Scientist: Which surface of the endonuclease MutS2, from Eubacteriales, does this antibody Fv cover?

The target sequence is: MTDLERVDALKVVTSVIARCERTQPKFVTGTSQHTLLKNRIQAMKIAQDLLAGHGAGRYPLQDLSAALEPLSSIIRKCEKARSKYEPGSGQYGRFQGIIRAMELSRTMIENELRRRSL

The starting design is: VH: QVQLVQSGAEVKKPGASVKVSCKASGYTFTGDTIHWVRQAPGQGLEWMGRIIADSGSTKYAPRLQDRVTMTRDTSTSTVYMELSSLRSEDTAVYYCARGSYLVNQPYWGQGTTVTVSS VL: DVVMTQSPLSLPVTLGQPASISCKSSQSLLQKDGNTYLHWFQQRPGQSPRRLIYKASNRDSGVPDRFSGSGSGTDFTLKISRVEAEDVGVYYCMQSFTDLHTFGQGTRLEIK

The two are predicted to dock like this:
């Protein structure tokens, strides 16, 4: 991963966190929508720290492992949304950018997991 | 060629401390985790702890937590394990090992014999 | 702590015959990522340990295919289909389900 790719991904992840944080309070605590956003925010914040170069060793293995599926769920949602637009359109490109940032986020978490085992 | 080269054998009296070094070469040190594993004569392997090279974050086996300290010097690509208040039961070979499931094998140092006798 | 229990602790085997080593963990080693954090190490006489199997069933590069790992949850097995003289040594299971790694007691494999 290049420094440019990491910086771009960090910017996108930060933006998606902010949107999720604005949206989550609109759902009642304990509902599936509130829990989904909570899990996505937690996963993206772990990725944000790793992308920023601050997170090495900070998170227990269970938190890192639990973060992978929420990021995949964002990818799946964005892939479905992207399929409604023509390649090369502005909206297609926006979802592609989010997908790429979440893929890089998963890679950062997987690399952290891989470095922990003997 | 990835190598972990450990400091030489030590003979210590009960109550003293020992500090074993593990110098890494042939790879990028700051992306890795170094584990320490010891083996008393005729006994099995005991995991002592690990240090994450770039952050200095440590995790120690609970049995040793109050006596073990792991540090690193990124400028020399070296990790250190210090064990205090030595007892005869601490007589062992002490190994450092690079933790990474991205490589075919964890890389192991050659071992450092520490003998604790009055 | 996750306790790892191996059996047998001593395993005399005739050359060319199969060998089987059991490892049981005090809790499940299956993580939410779908991986099982159980690994097998070999230590030949006078040598540093080396890993044979990672994540329950994956052979490390350069490990002969006569070695295989299996199991799930809390029960794991290392098998050697045909024991060779170079297989003499001590075998350890190890868990990395948490940052706090633990080894089994070891199984000494010897040729009869």
């Amino acid at each position: 991963m290049t420094d440019l790719e990491r910086v771009d991904a960090l910017k996108v992840v930060t933006s998606v966190i902010a949107r999720c944080e604005r949206t989550q309070p609109k759902f009642v605590t304990g509902t599936s929508q509130h829990t989904l956003l909570k899990n996505r925010i937690q996963a993206m914040k772990i990725a944000q720290d790793l992308l920023a170069g601050h997170g090495a060793g900070r998170y227990p293995l269970q938190d890192l492992s639990a973060a992978l599926e929420p990021l995949s769920s964002i990818i799946r949602k964005c892939e479905k949304a992207r399929s409604k637009y023509e390649p090369g359109s502005g909206q297609y490109g926006r979802f592609q950018g989010i997908i790429r940032a979440m893929e890089l986020s998963r890679t950062m978490i997987e690399n952290e997991l891989r470095r922990r085992s003997l | 060629q990835v190598q972990l080269v450990q400091s030489g054998a030590e003979v210590k009296k009960p109550g003293a401390s020992v500090k074993v070094s593990c110098k890494a070469s042939g790879y990028t040190f700051t992306g890795d985790t170094i584990h320490w594993v010891r083996q008393a004569p005729g006994q099995g392997l005991e995991w002592m702890g690990r240090i994450i090279a770039d952050s200095g974050s440590t995790k120690y086996a609970p049995r040793l937590q109050d006596r073990v300290t792991m540090t690193r010097d990124t400028s020399t690509s070296t990790v250190y394990m210090e064990l205090s208040s030595l007892r005869s039961e601490d007589t062992a070979v002490y190994y450092c090992a690079r933790g990474s499931y991205l490589v075919n094998q964890p890389y192991w140092g050659q071992g450092t014999t520490v003998t604790v006798s009055s | 702590d996750v306790v790892m229990t191996q059996s047998p602790l001593s395993l005399p085997v005739t050359l060319g015959q199969p060998a089987s080593i059991s490892c049981k963990s005090s809790q499940s080693l299956l993580q939410k990522d779908g991986n099982t954090y159980l690994h097998w190490f070999q230590q030949r006489p006078g040598q540093s340990p080396r890993r044979l199997i990672y994540k329950a069933s994956n052979r490390d590069s350069g490990v002969p295919d006569r070695f295989s790992g299996s199991g799930s949850g809390t029960d794991f097995t290392l098998k050697i289909s045909r024991v060779e003289a170079e297989d003499v040594g001590v075998y350890y299971c190890m868990q990395s389900f948490t940052d706090l790694h633990t080894f089994g007691q070891g199984t000494r494999l010897e040729i009869k």

Colleague: It covers two helical stretches and their adjoining loops, one spanning Ala56 to Leu68, the other Asn111 to Leu118. HC and LC mark the antibody's heavy and light chains, numbered sequentially, and unmarked residues are the target's. All structures and changes in binding here come from prediction, not measurement.

Scientist: With the starting design as the baseline, what does LC Asp99Trp do?

Colleague: The aspartate forms a salt bridge with Arg116. Tryptophan is predicted to weaken binding greatly. No reliable bound structure emerges, but lost charge pairing and added bulk are plausible causes.

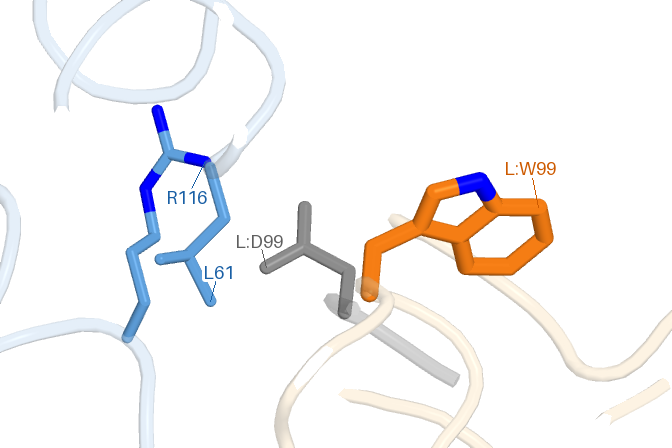
LC Asp99Trp near Leu61 and Arg116, with the old side chain gray, the new one orange and target residues blue. These views use one predicted model apiece and draw its polar contacts as dashes; some don't hold up in repeat predictions, and the text doesn't count them.

Scientist: And LC Asp33Ile?

Colleague: This aspartate grazes Ser65, Leu68 and Leu113. The substitution is predicted to destabilize the complex. Its placement is uncertain, though the site may prefer a polar side chain.

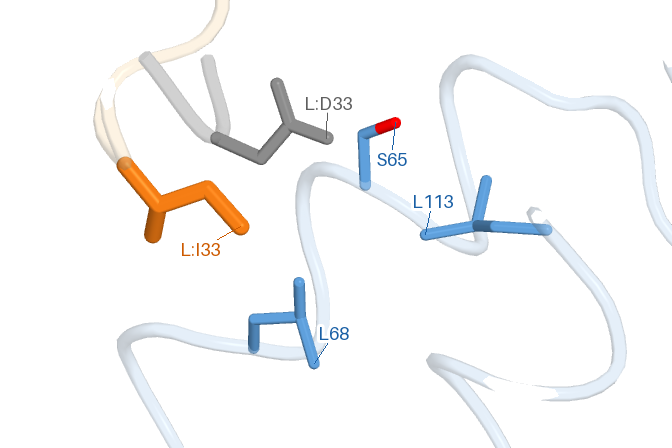
LC Asp33Ile beside Ser65, Leu68 and Leu113.

Scientist: What about LC Phe97Tyr?

Colleague: The phenylalanine, in CDR-L3, brushes Leu61 and Gln62. Tyrosine is predicted to strengthen binding and joins the baseline. It only skims Leu61, so the contacts don't explain the gain.

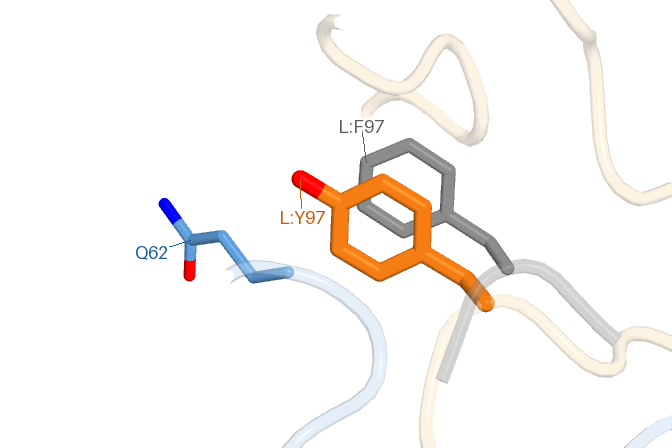
LC Phe97Tyr near Gln62.

Scientist: How do HC Arg98Ser and HC Tyr101Thr fare together?

Colleague: The arginine just reaches Leu118, while the tyrosine rests against Asn111 and Arg115. Predicted binding is about the same, so the baseline stays. Serine still grazes Leu118 and threonine brushes Arg114, suggesting that neither large side chain is essential.

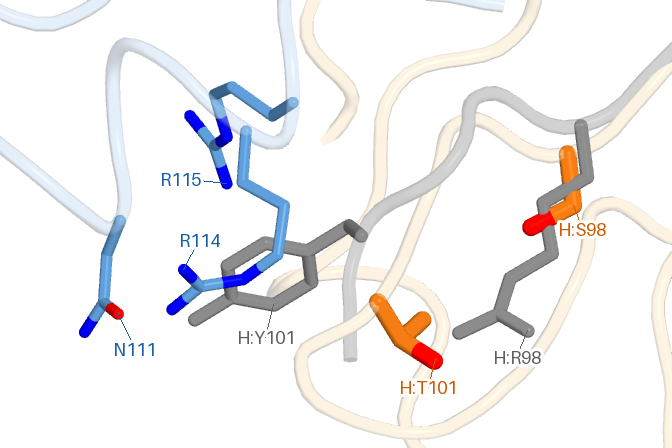
HC Arg98Ser and HC Tyr101Thr with Asn111, Arg114 and Arg115.

Scientist: What happens with LC Tyr37Phe?

Colleague: The tyrosine lightly touches Leu61, Ser65, Leu113 and Ser117. Removing its hydroxyl is predicted to weaken binding. Phenylalanine retains only the touch on Ser117, and HC Tyr101 loses its packing against Arg115. The hydroxyl may help seat the antibody across both stretches.

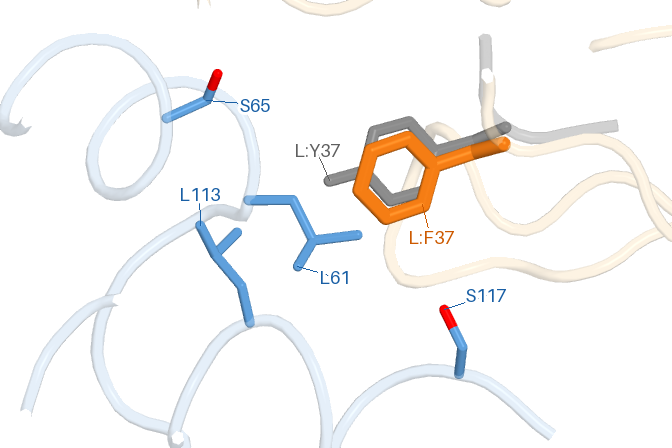
LC Tyr37Phe among Leu61, Ser65, Leu113 and Ser117.

Scientist: And HC Thr33Gln with LC Gln31Phe?

Colleague: The threonine hydrogen-bonds to the Arg115 backbone, and LC Gln31 lies against Leu61 and Ser65. This candidate is predicted to destabilize the complex severely. Its geometry is unresolved. Larger side chains may crowd the interface, but neither substitution can be blamed alone.

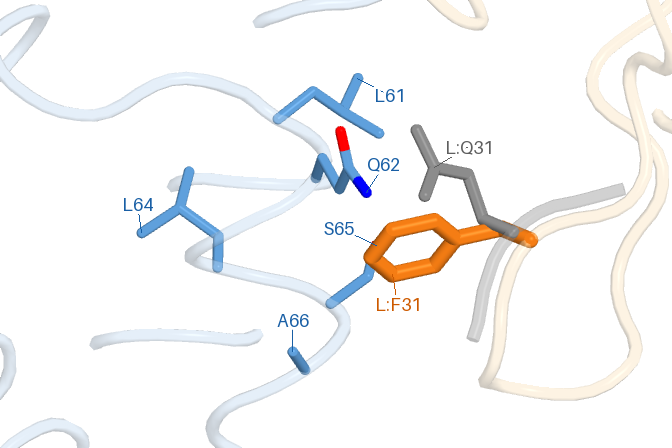
LC Gln31Phe overlaid on the baseline's pose, near Leu61, Gln62 and Ser65.

Scientist: What does LC Lys32Pro do?

Colleague: The lysine sits against Ser65 and Ala66. Proline is predicted to stabilize the complex and is carried forward. It covers the same residues, so the benefit may come from stiffening CDR-L1.

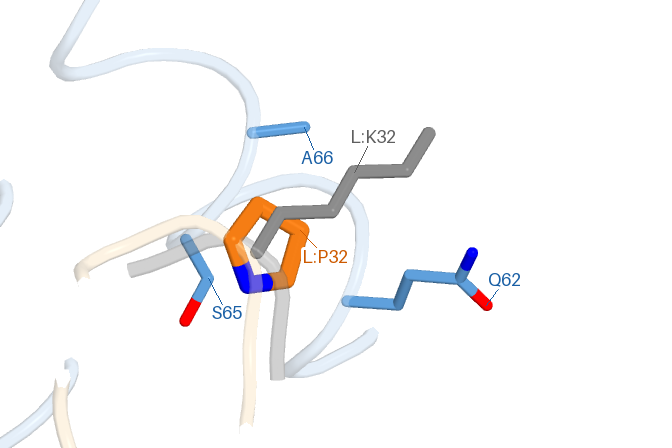
LC Lys32Pro beside Gln62, Ser65 and Ala66.

Scientist: How about HC Gly99Thr with HC Val103Thr?

Colleague: Both lie in CDR-H3, where the glycine skims Ser117 and Leu118 and the valine has no consistent contact. The pair is predicted to strengthen binding, and both enter the baseline. HC Thr99 hydrogen-bonds to the Arg115 backbone and packs against Leu118, while HC Thr103 grazes Arg114. Hydrogen bonds also appear from the HC Asp32 backbone and HC Thr33 to Arg115, and from HC Ser55 to the Ala56 backbone. Threonine's hydroxyl and methyl seem suited to a spot between backbone and leucine, though neither substitution is isolated.

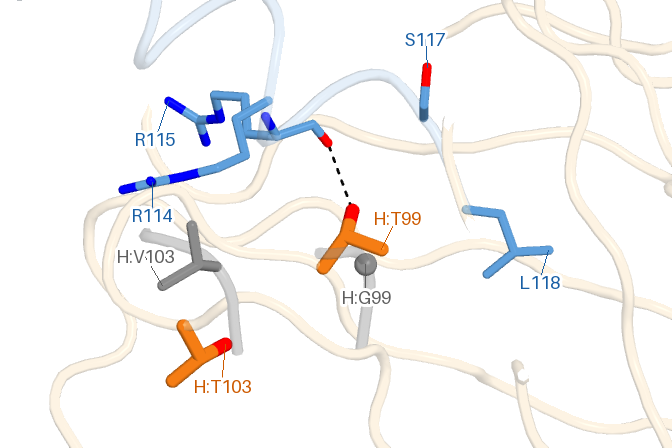
HC Gly99Thr and HC Val103Thr with Arg114, Arg115, Ser117 and Leu118.

Scientist: And HC Ser57Asn with HC Asn104Glu?

Colleague: The serine packs against Gly57 and hydrogen-bonds to its backbone, while HC Asn104 just reaches Arg114. Predicted stability hardly moves, and neither is kept. The new asparagine retains only the packing, and glutamate forms a salt bridge with Arg114, so loss and gain might cancel.

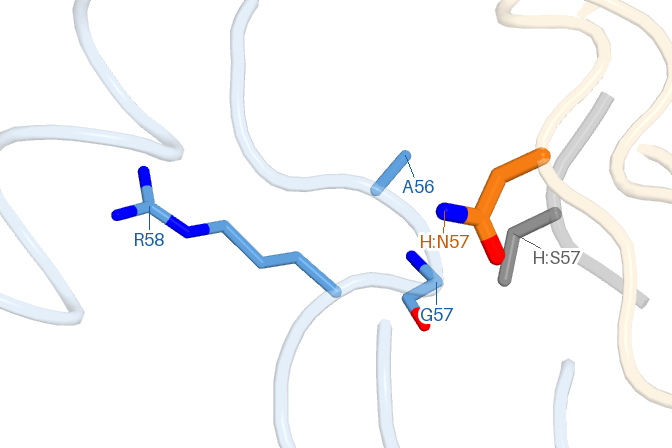
HC Ser57Asn near Ala56, Gly57 and Arg58.

Scientist: What about HC Asn104Glu alone?

Colleague: From the same faint contact with Arg114, predicted binding is again essentially unchanged. This time glutamate makes no lasting contact, which casts doubt on that salt bridge and on the cancellation idea.

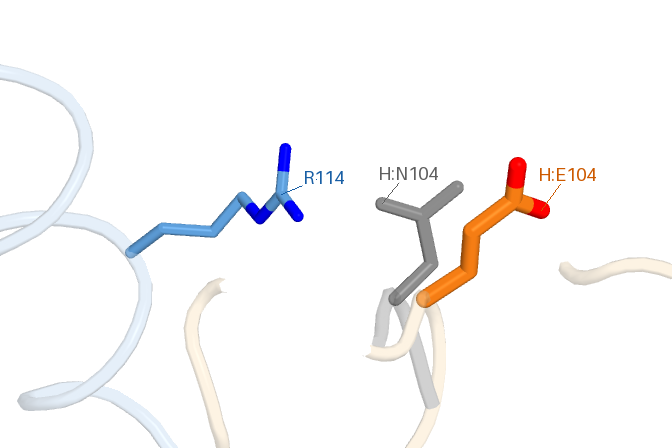
HC Asn104Glu near Arg114.

Scientist: How does LC Asp33Asn fare?

Colleague: In the current baseline, the aspartate packs against Ser65 and hydrogen-bonds to it through its own backbone. The complex is predicted to be about as stable. Asparagine keeps the packing without the bond, while LC Gln31 bonds to Ser65 and shifts from Leu61 to Gln62. HC Thr33 loses a bond to Arg115, and LC Tyr37 its packing against Leu61. Given the isoleucine result, polarity or shape probably matters more here than charge.

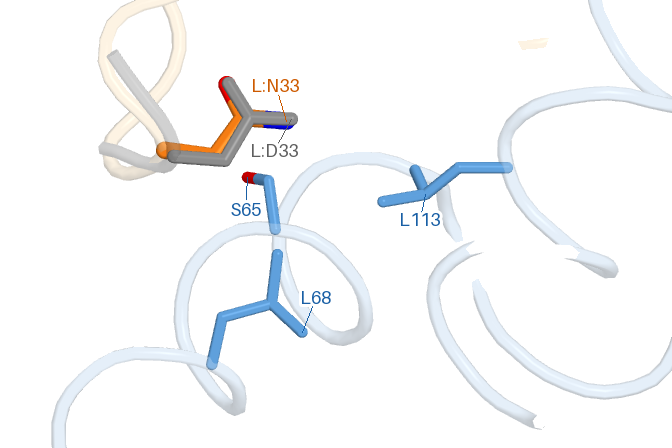
LC Asp33Asn beside Ser65, Leu68 and Leu113.

Scientist: And HC Tyr101Val?

Colleague: The tyrosine rests on Asn111, and its backbone hydrogen-bonds to Arg114. Valine leaves predicted binding level. It preserves both contacts and reaches Arg115. Elsewhere, LC Asp99 gains a bond to the Leu61 backbone, and HC Ser55 loses its packing against Ala56. The ring appears dispensable, perhaps because the hydrogen bond comes from the main chain.

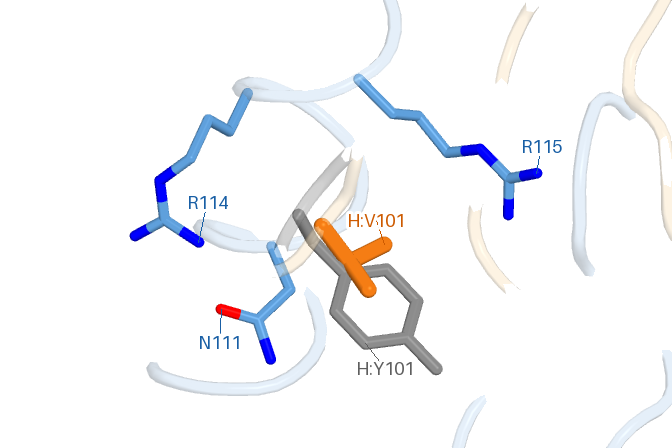
HC Tyr101Val with Asn111, Arg114 and Arg115.

Scientist: What of LC Gln31Leu with LC Thr98Ser?

Colleague: The glutamine packs against Leu61, which the threonine only brushes. No clear change in binding is predicted. Leucine spreads over Leu61, Gln62 and Ser65, and serine still skims Leu61. HC Thr99 gains packing against Ser117, while LC Tyr37 loses it against Leu61, so contact may simply be redistributed.

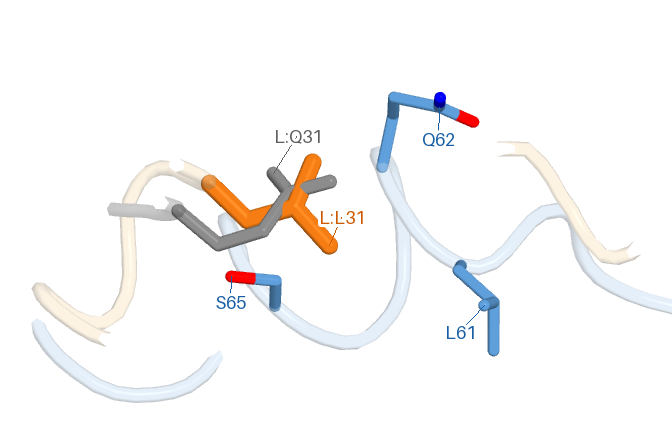
LC Gln31Leu beside Leu61, Gln62 and Ser65.

Scientist: And HC Gly31Ser?

Colleague: The glycine grazes Arg115. Predicted stability is similar, so the baseline still stands. Serine also just grazes Arg115, which gains a hydrogen bond from the HC Thr30 backbone and loses one from HC Thr33, apparently an even trade.

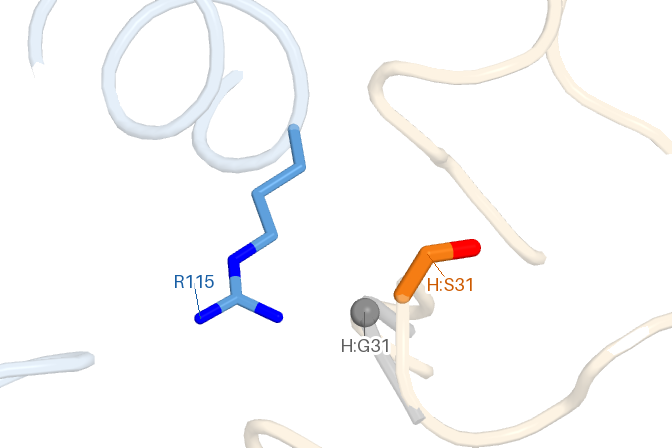
HC Gly31Ser near Arg115.

Scientist: What happens with HC Thr99Asn and LC Gln31His?

Colleague: The threonine holds the Arg115 backbone and Leu118, and the glutamine lies on Leu61. This candidate is predicted to weaken binding sharply. Asparagine merely brushes Arg114, Ser117 and Leu118, although histidine covers Leu61, Gln62 and Ser65. HC Asp32 and HC Thr33 lose bonds to Arg115, and LC Tyr37 its packing against Leu61. A loosened hold on Arg115 is a likely cause, but histidine may contribute.

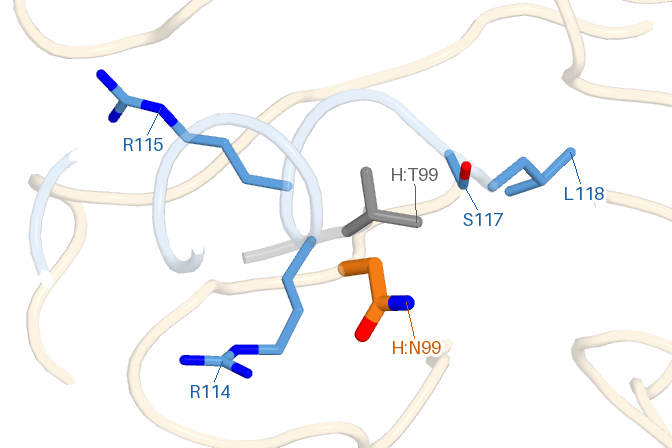
HC Thr99Asn with Arg114, Arg115, Ser117 and Leu118.

Scientist: And HC Thr33Gln with HC Ser55Leu?

Colleague: The threonine hydrogen-bonds to Arg115 at both backbone and side chain, while the serine packs against Ala56 and bonds to its backbone. Together the substitutions are predicted to destabilize the complex. Glutamine packs against Arg115 and Arg116 and bonds to their backbones, while LC Gln31 gains packing against Gln62 and LC Arg51 against Leu118. However, leucine retains only the Ala56 packing, and the bonds to Arg115's side chain from HC positions 32 and 33 disappear. Those polar losses may outweigh the added contact.

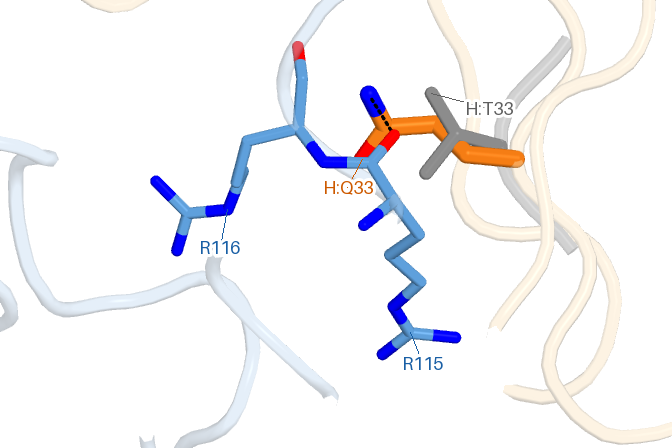
HC Thr33Gln beside Arg115 and Arg116.

Scientist: Which design comes out best overall?

Colleague: The one carrying LC Phe97Tyr, LC Lys32Pro, HC Gly99Thr and HC Val103Thr. It is predicted to bind far more strongly than the start, with a confidently modelled interface.

Its sequence is: VH: QVQLVQSGAEVKKPGASVKVSCKASGYTFTGDTIHWVRQAPGQGLEWMGRIIADSGSTKYAPRLQDRVTMTRDTSTSTVYMELSSLRSEDTAVYYCARTSYLTNQPYWGQGTTVTVSS VL: DVVMTQSPLSLPVTLGQPASISCKSSQSLLQPDGNTYLHWFQQRPGQSPRRLIYKASNRDSGVPDRFSGSGSGTDFTLKISRVEAEDVGVYYCMQSYTDLHTFGQGTRLEIK

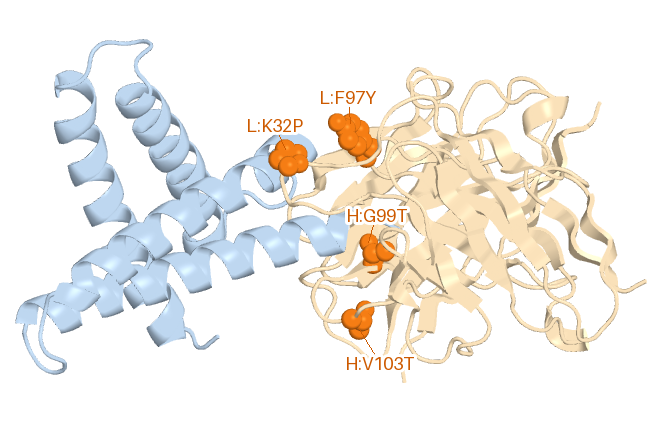
The whole final complex, with the target pale blue, the binder pale orange and side chains that differ from the start as orange spheres.

Scientist: So what does this target want from a binder?

Colleague: The predictions favor a close hold on Arg115 through Leu118. HC His35, HC Pro106, HC Trp108, LC Phe41, LC Met94 and LC His101 enclose Leu118 with rings and nonpolar surfaces, and LC Ser96 bonds to Ser117. Acidic HC Asp54 and LC Asp99 pair with Arg115 and Arg116 respectively, while compact threonines at HC 33 and HC 99 bond to the Arg115 backbone.

Along the other stretch, they favor proline at LC 32, aspartate or asparagine at LC 33, and tyrosines at LC 37 and LC 97, with HC Ser55 bonding to the target's loop. HC 101 tolerates smaller side chains.

They argue against tryptophan at LC 99, isoleucine at LC 33 and phenylalanine at LC 37. Replacing HC Thr33 or HC Thr99 with an amide also looks risky, though that evidence comes only from paired substitutions. Extra contact alone does not reliably strengthen predicted binding.